The target was an FHA domain-containing protein from Agaricomycetes.

Target sequence, possibly one domain of the protein: MKAPVLVLLPLDDSFLYSEEITLPKSGHVKIGRSCGLATIPDDAHVYFDSEVLSRKHAEVWAKDGKIFIKDTESYNGTFVNGKRLSVEDKASEPCELNSGDFVEFGIDVLGEGGATVHRKISARVICEM

Starting antibody Fv, with heavy and light chains each numbered sequentially: VH: EVQLQQSGTVLARPGTSVKMSCKASGYTFTSFYMHWVKQRPGQGLEWIGSIKPKDGKTNYKQKFKGKAKLTAVTSASTAYMEVNSLTNEDSAVYYCTRILDGTALAYWGQGTLVTVSA VL: DIQMTQTTSSLSASLGDRVTIGCRASQDIRKSVNWYQQKPDGAVRLLIYYARFLHSGVPSRFSGSGSGTHFSLTISNLEQEDIGTYFCHQKIGGRNTFGSGTKLEIK

Backbone model:
């Protein structure tokens, strides 16, 4: 039986390399901001180099032939198809992901003059079961 | 349905400029980079650059900086490319193409043929 | 810039054949390769994205594989309509490069 895979394809060049996440039979994969150059990736974590993500931002997992995401008390939010999953600093209920959905972590931060200073992470979702 | 309709064939003299258009429909024009690709007769595809219509931010391949100018008119859902100081090396079909998501160019215009001759 | 190399410039095959077209990247691009078909009339369409995903409306006889620097496009059960030129492409960040193309002809 093949493990489910969640693929995150970058939108608007908001991150450089697509993320291919193999989801374990049990347990969650944690998503968050990298803590500088010394962040050590493992099978249970996916890191983005972004100032608008919380260190503990979201989690993804597979259950009963479906893939789920939840916000884990992020400051700037987790969004599925434009809908914020929970208010600031509060975990969300699980949300099912389907191929073709888009996910956003964080929000754009605008500087003086209206230019974007920090860009949110935006991705198109592909679910491989 | 996403559609990209490009302007018609151009016959041009060396040293002049040409401005071609790419009218988009079937999606939110301001939300996606529009890319431009050159193909000389019998040659492969060569990326020129891209523009985000929302803010006009452009990226160019180095050899096309100063040679091609990308603009967009959001009210008309139309992207434009102007190629200046035309030479025979600019004779090509020029495609506009919109990114799907991730890294792929899924939607292509029909191409605009530009022929430069004295 | 990342160079994409297609060493085979043209290829002849018979109807019903299985054809494999190769592409090599000058550096590790993981699975960030896309494949396009250009018909003889100049029309271009996306076939495969992210090395292996079939674009909507593309026949299932097209498939892609590879990771890192070596990638391939496979056409199973070749049909007359598959005549054209096939390009690999990468777009990491804002940098786009295409392979030189492989022209496919039917014997």
């Amino acid at each position: 039986m093949k493990a489910p895979v969640l693929v995150l394809l970058p939108l608007d060049d908001s991150f450089l390399y697509s993320e291919e996440i193999t989801l374990p039979k049990s347990g969650h994969v944690k998503i968050g901001r990298s803590c500088g150059l010394a962040t050590i990736p493992d099978d249970a974590h996916v890191y983005f180099d972004s100032e608008v993500l919380s260190r503990k931002h979201a989690e993804v997992w597979a259950k009963d032939g479906k893939i789920f995401i939840k916000d884990t008390e992020s400051y700037n939010g987790t969004f599925v198809n434009g809908k914020r999953l929970s208010v600031e600093d509060k975990a969300s209920e699980p949300c099912e992901l389907n191929s073709g959905d888009f996910v956003e972590f964080g929000i754009d931060v605008l500087g003086e003059g209206g230019a974007t200073v920090h860009r949110k992470i935006s991705a198109r979702v592909i679910c491989e079961m | 349905e996403v559609q990209l309709q490009q302007s018609g064939t151009v016959l041009a003299r060396p040293g002049t400029s040409v401005k071609m258009s790419c009218k988009a429909s079937g999606y939110t024009f301001t939300s996606f980079y529009m890319h431009w690709v050159k193909q000389r007769p019998g040659q492969g595809l060569e990326w020129i650059g891209s523009i985000k219509p929302k803010d006009g931010k452009t990226n160019y391949k180095q050899k096309f900086k100063g040679k091609a100018k990308l603009t967009a008119v959001t009210s008309a859902s139309t992207a434009y490319m102007e190629v200046n100081s035309l030479t025979n090396e600019d004779s090509a079909v020029y495609y506009c193409t919109r990114i799907l998501d991730g890294t792929a160019l899924a939607y292509w215009g029909q191409g605009t043929l530009v022929t430069v001759s004295a | 810039d990342i160079q994409m190399t297609q060493t085979t410039s043209s290829l002849s095959a018979s109807l019903g054949d299985r054809v494999t077209i190769g592409c090599r990247a000058s550096q590790d691009i993981r699975k960030s390769v896309n494949w396009y078909q250009q018909k003889p009339d100049g029309a271009v369409r996306l076939l495969i994205y992210y090395a292996r995903f079939l674009h909507s409306g593309v026949p299932s006889r097209f498939s892609g594989s590879g990771s890192g620097t070596h990638f391939s496009l496979t056409i199973s059960n070749l049909e007359q309509e598959d005549i054209g030129t096939y390009f690999c492409h990468q777009k990491i960040g804002g940098r786009n490069t295409f392979g030189s193309g492989t022209k496919l002809e039917i014997k």

Every structure and binding effect described here was predicted by computation, not measured.

The first candidate changed light Arg30 to Phe, in CDR-L1, where the arginine lay against target Tyr17. Predicted binding moved sharply downward from that of the starting design. The complex could no longer be modelled with confidence, which suggested that an aromatic ring was no substitute for the long, flexible arginine, even beside a tyrosine.

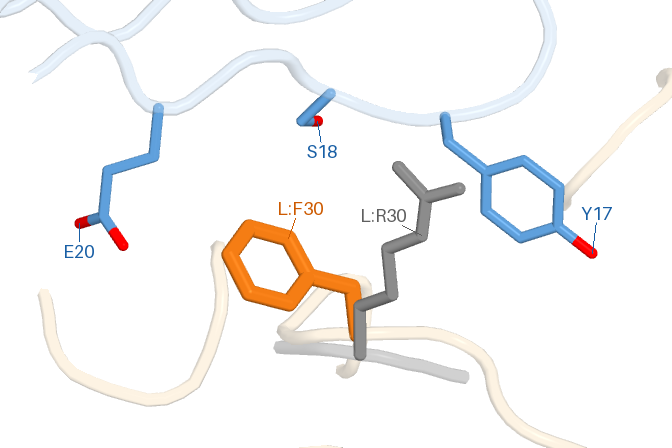
Light Arg30 to Phe near target Tyr17, Ser18 and Glu20, with the old side chain gray, the new one orange and target residues blue. Only one of the repeated predictions is pictured each time, with dashes for its possible hydrogen bonds; a bond that most other predictions lack is treated as absent in the text.

Light Lys31 to Leu replaced the neighbouring residue, which rested on target Glu20 and formed a salt bridge with it. Under this variant, interaction with the target was predicted to be strongly disfavoured. No reliable pose emerged. Leucine kept a hydrocarbon surface but presumably left the glutamate short of a charged partner.

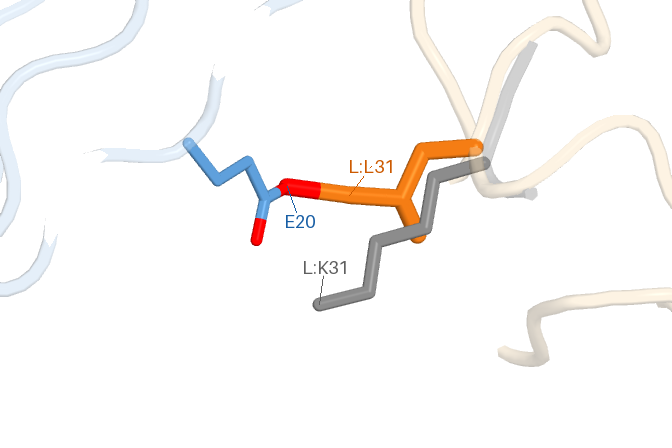
Light Lys31 to Leu, with target Glu20.

In CDR-L2, light Arg52 to Tyr altered a residue that made salt bridges to both Glu20 and Glu128 on the target's strands. What the mutation produced in the prediction was much weaker binding. The placement of the antibody became uncertain, probably because a neutral tyrosine could not hold two carboxylates as arginine had.

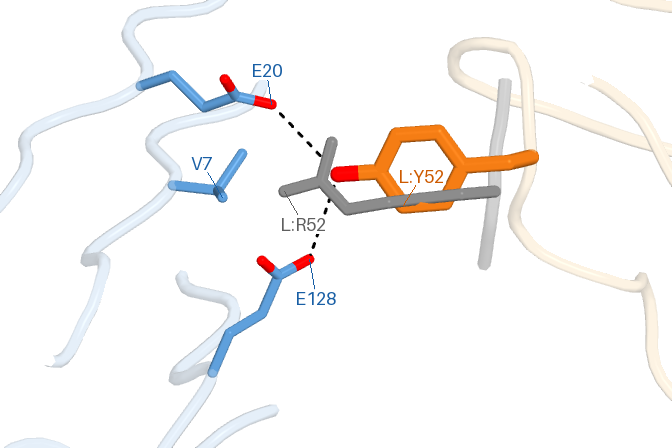
Light Arg52 to Tyr, with target Val7, Glu20 and Glu128.

Light Arg30 to Ser put a small polar residue at the position touching target Tyr17. Predicted binding went down steeply. The serine kept no consistent contact with the target and was likely too short to cover the ring.

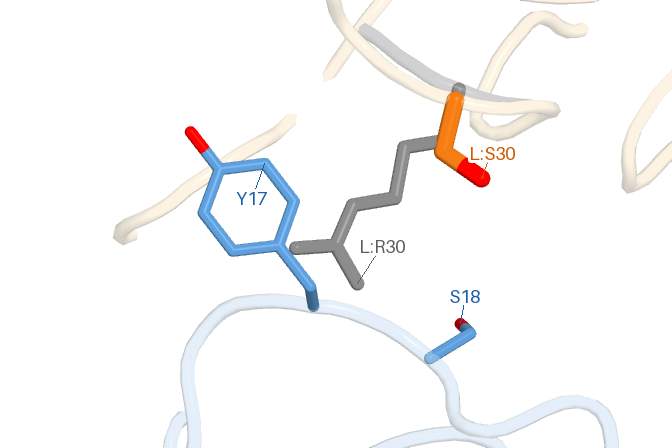
Light Arg30 to Ser, with target Tyr17 and Ser18.

Light Ile92 to Phe, in CDR-L3, enlarged a side chain nestled against Leu16 and Tyr17 in a target loop. Adding this mutation was expected to make binding far weaker. No dependable arrangement was found, hinting that the site needed isoleucine's compact shape as well as its hydrophobicity.

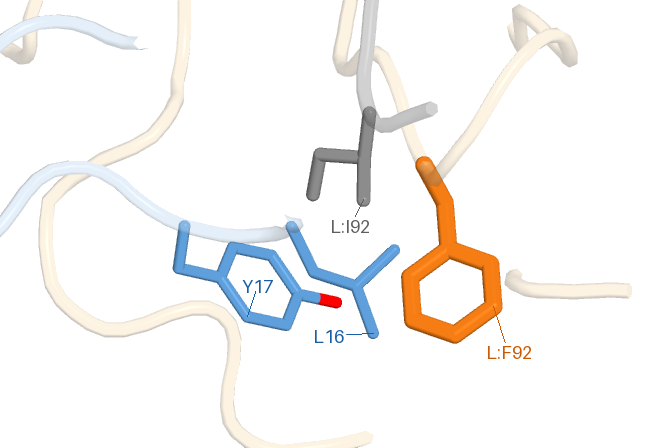
Light Ile92 to Phe, with target Leu16 and Tyr17.

Heavy Gly102 to Leu introduced a side chain in CDR-H3 where the glycine only grazed target Pro10 and Leu11. Predicted affinity was severely compromised, and the pose was uncertain. There may have been no room for leucine, or the loop may have needed a backbone shape that glycine adopts most easily.

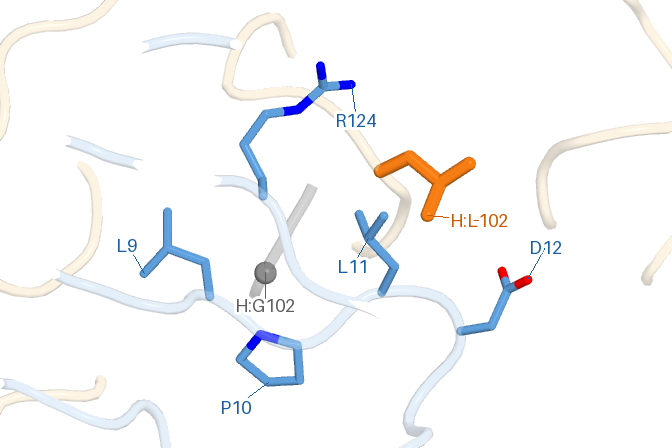
Heavy Gly102 to Leu, laid onto the earlier design's pose, with target Leu9, Pro10, Leu11, Asp12 and Arg124.

Light Lys31 to Thr offered a hydroxyl in place of the amine paired with target Glu20. The direction of predicted binding was steeply downward. As with leucine, the model settled on no trustworthy complex. Both replacements were shorter and uncharged, so reach and positive charge probably mattered here.

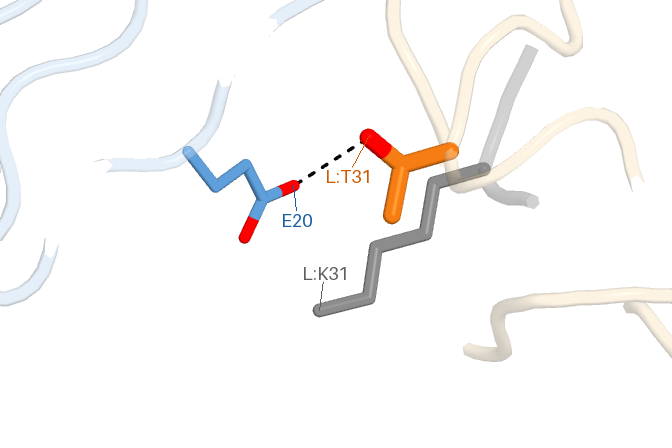
Light Lys31 to Thr, with target Glu20.

Light Arg52 to Lys kept the positive charge between target Glu20 and Glu128. Interaction with the target was heavily disfavoured in the prediction, with no well-defined pose. Charge alone seemed insufficient: arginine's broad guanidinium group can donate hydrogen bonds to two acids at once, a span that lysine's single amine covers less readily.

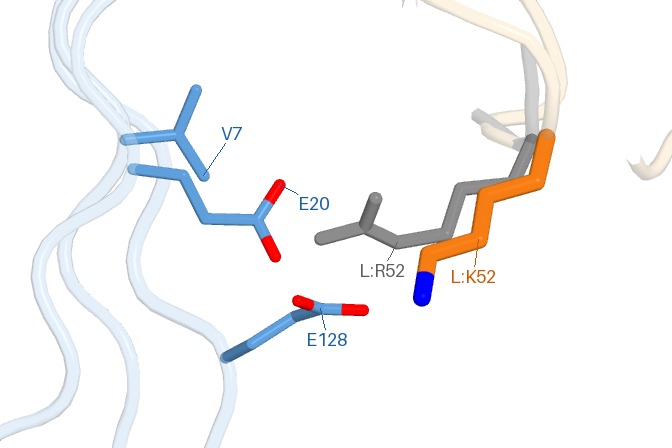
Light Arg52 to Lys, laid onto the earlier design's pose, with target Val7, Glu20 and Glu128.

Light Ile92 to Tyr placed a hydroxyl-bearing ring where isoleucine met target Leu16 and Tyr17. The mutation produced far weaker predicted binding. The docking was again unreliable, and the two aromatic variants together suggested that a large, flat side chain fitted this spot poorly.

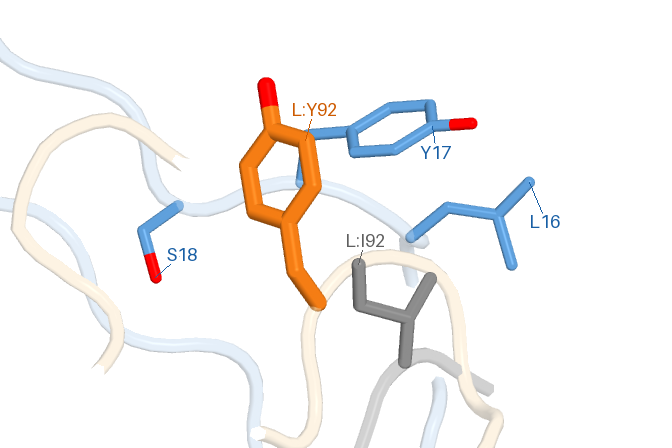
Light Ile92 to Tyr, with target Leu16, Tyr17 and Ser18.

Heavy Leu100 to Glu changed a CDR-H3 residue that had no lasting contact with the target. Predicted binding went up, and this candidate replaced the starting design as the running best. The glutamate just brushed target Arg124. Attraction between the opposite charges may have helped, but no salt bridge appeared, and so faint a contact did not fully explain the gain.

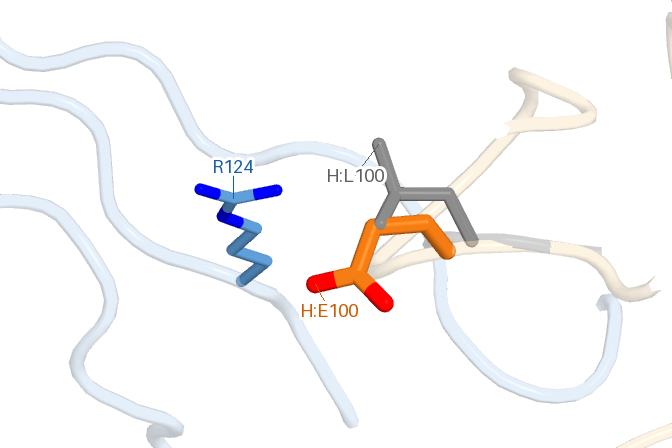
Heavy Leu100 to Glu, with target Arg124.

With heavy Glu100 carried forward, light Gly93 to Met added a side chain in CDR-L3 where glycine skimmed target Asp13 and Leu16. Binding was expected to be much weaker than for the running best. The methionine did settle against target Leu16, but heavy Lys52 lost its salt bridge to target Asp12. The added bulk may have shifted the fit along this target loop, costing more than the new contact gave.

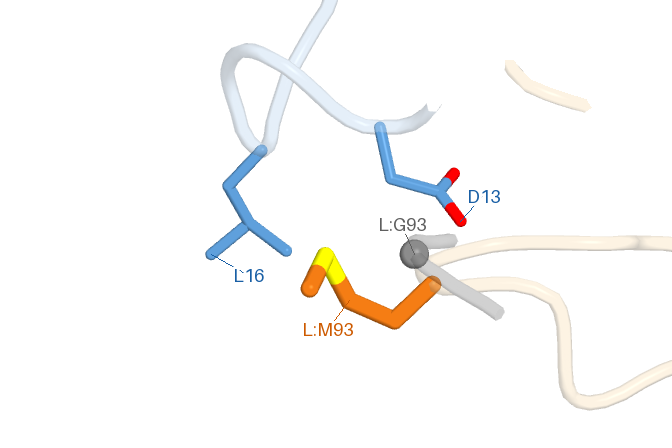
Light Gly93 to Met, with target Asp13 and Leu16.

Light Arg30 to Val, also made on the running best, set a short, branched residue where arginine lay on target Tyr17. Predicted affinity was badly compromised. Valine hardly reached the tyrosine. Hydrogen bonds appeared from light Gln27 to target Tyr17, from the heavy Asp101 backbone to target Arg124, and from the light Gly94 backbone to target Asp13. Meanwhile, heavy Asp101 lost its salt bridge to target Arg124, and light Lys91 its bridge to target Asp13. Taken with phenylalanine and serine, the result suggested a need for arginine's length, charge or both.

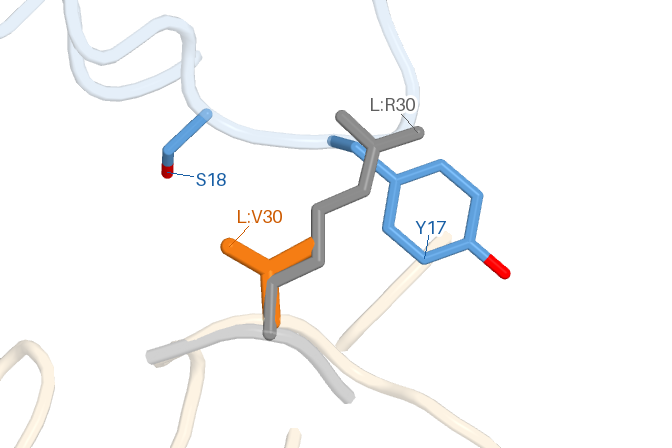
Light Arg30 to Val, with target Tyr17 and Ser18.

Heavy Gly102 to Trp put the largest side chain at the position lightly touching target Pro10 and Leu11. Predicted binding fell far below that of the running best. No credible pose was obtained, consistent with the crowding or backbone strain suspected for leucine.

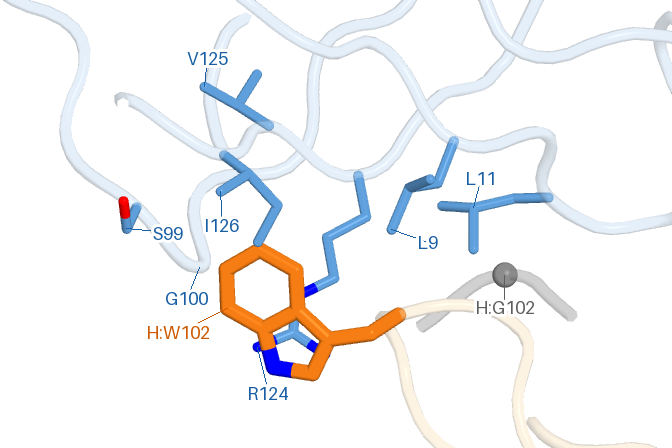
Heavy Gly102 to Trp, laid onto the earlier design's pose, with target Leu9, Leu11, Ser99, Gly100, Arg124, Val125 and Ile126.

Light Arg52 to Leu exchanged the partner of target Glu20 and Glu128 for a nonpolar residue. Under this variant, the predicted interaction was greatly disfavoured, and the complex was poorly defined. Like tyrosine and lysine, leucine lacked the guanidinium group that apparently tied the two acids together.

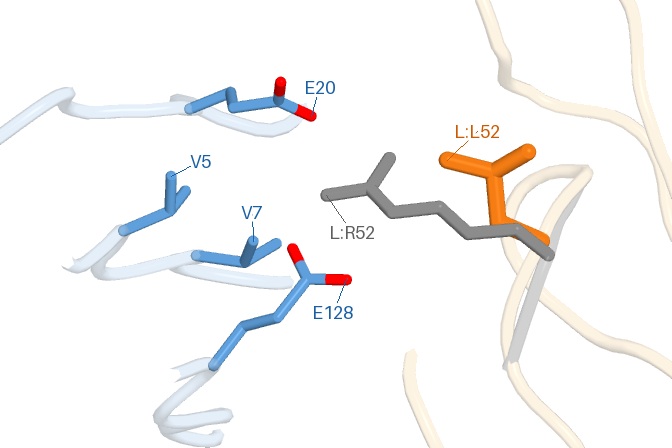
Light Arg52 to Leu, laid onto the earlier design's pose, with target Val5, Val7, Glu20 and Glu128.

Heavy Thr103 to Ile, in CDR-H3, replaced a residue in marginal contact with target Pro10. The mutation produced tighter predicted binding than the running best and was kept. Isoleucine rested against target Arg124, plausibly using the hydrocarbon stretch of that side chain as a nonpolar surface. Heavy Asp101 traded its salt bridge to target Arg124 for a backbone hydrogen bond, and the light Gly94 backbone bonded to target Asp13 as the light Lys91 bridge was lost. The same exchanges had accompanied light Arg30 to Val, so they were unlikely to explain the gain by themselves.

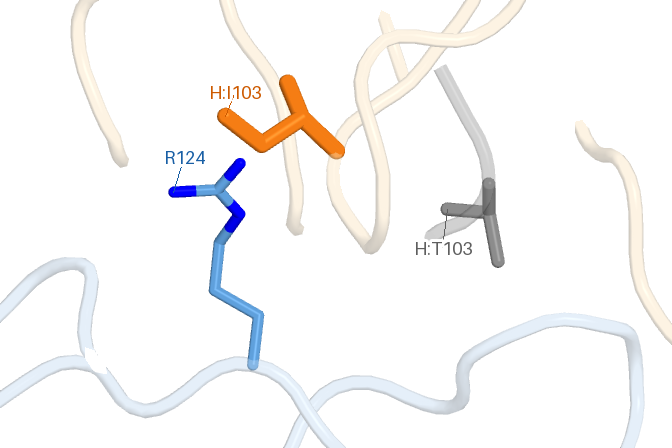
Heavy Thr103 to Ile, with the old binder laid onto the new pose and target Arg124 drawn.

The best design overall combined heavy Leu100 to Glu and heavy Thr103 to Ile with an unchanged light chain. Its interface was modelled confidently, and its predicted binding was far better than at the start.

Final sequences: VH: EVQLQQSGTVLARPGTSVKMSCKASGYTFTSFYMHWVKQRPGQGLEWIGSIKPKDGKTNYKQKFKGKAKLTAVTSASTAYMEVNSLTNEDSAVYYCTRIEDGIALAYWGQGTLVTVSA VL: DIQMTQTTSSLSASLGDRVTIGCRASQDIRKSVNWYQQKPDGAVRLLIYYARFLHSGVPSRFSGSGSGTHFSLTISNLEQEDIGTYFCHQKIGGRNTFGSGTKLEIK

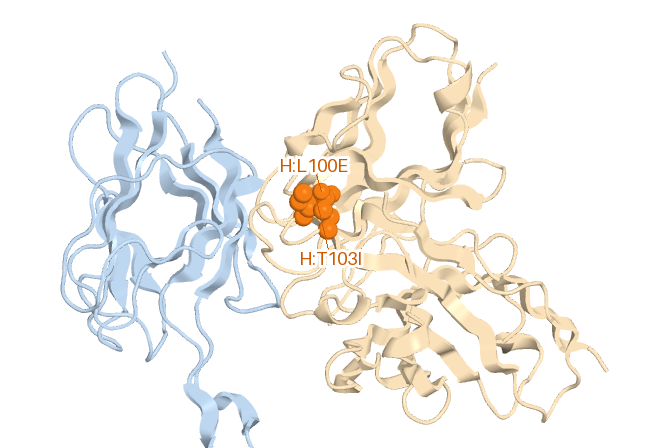
The whole final complex, with the target pale blue, the binder pale orange and the side chains that differ from the start as orange spheres.

Against this target, the predictions favoured long, positively charged side chains at the acidic patch: light Lys31 for target Glu20, and specifically arginine at light position 52 for target Glu20 and Glu128. At target Leu16 and Tyr17 they favoured the compact light Ile92, with light Arg30 lying against the tyrosine. Light Tyr49, Tyr50 and Phe53 together covered target Val7, Leu9 and Ile126, and heavy Lys52 paired with target Asp12, though none of these was varied.

The predicted gains came from CDR-H3 near target Arg124, with an acid at heavy position 100 and a branched hydrophobic residue at heavy position 103. Between them, heavy Asp101 lay against target Leu11 and Phe102, although close to the like charge of target Asp12. The predictions argued against replacing the light-chain basic residues at positions 30, 31 and 52, putting aromatic rings at light position 92, or adding bulk at heavy Gly102 or light Gly93.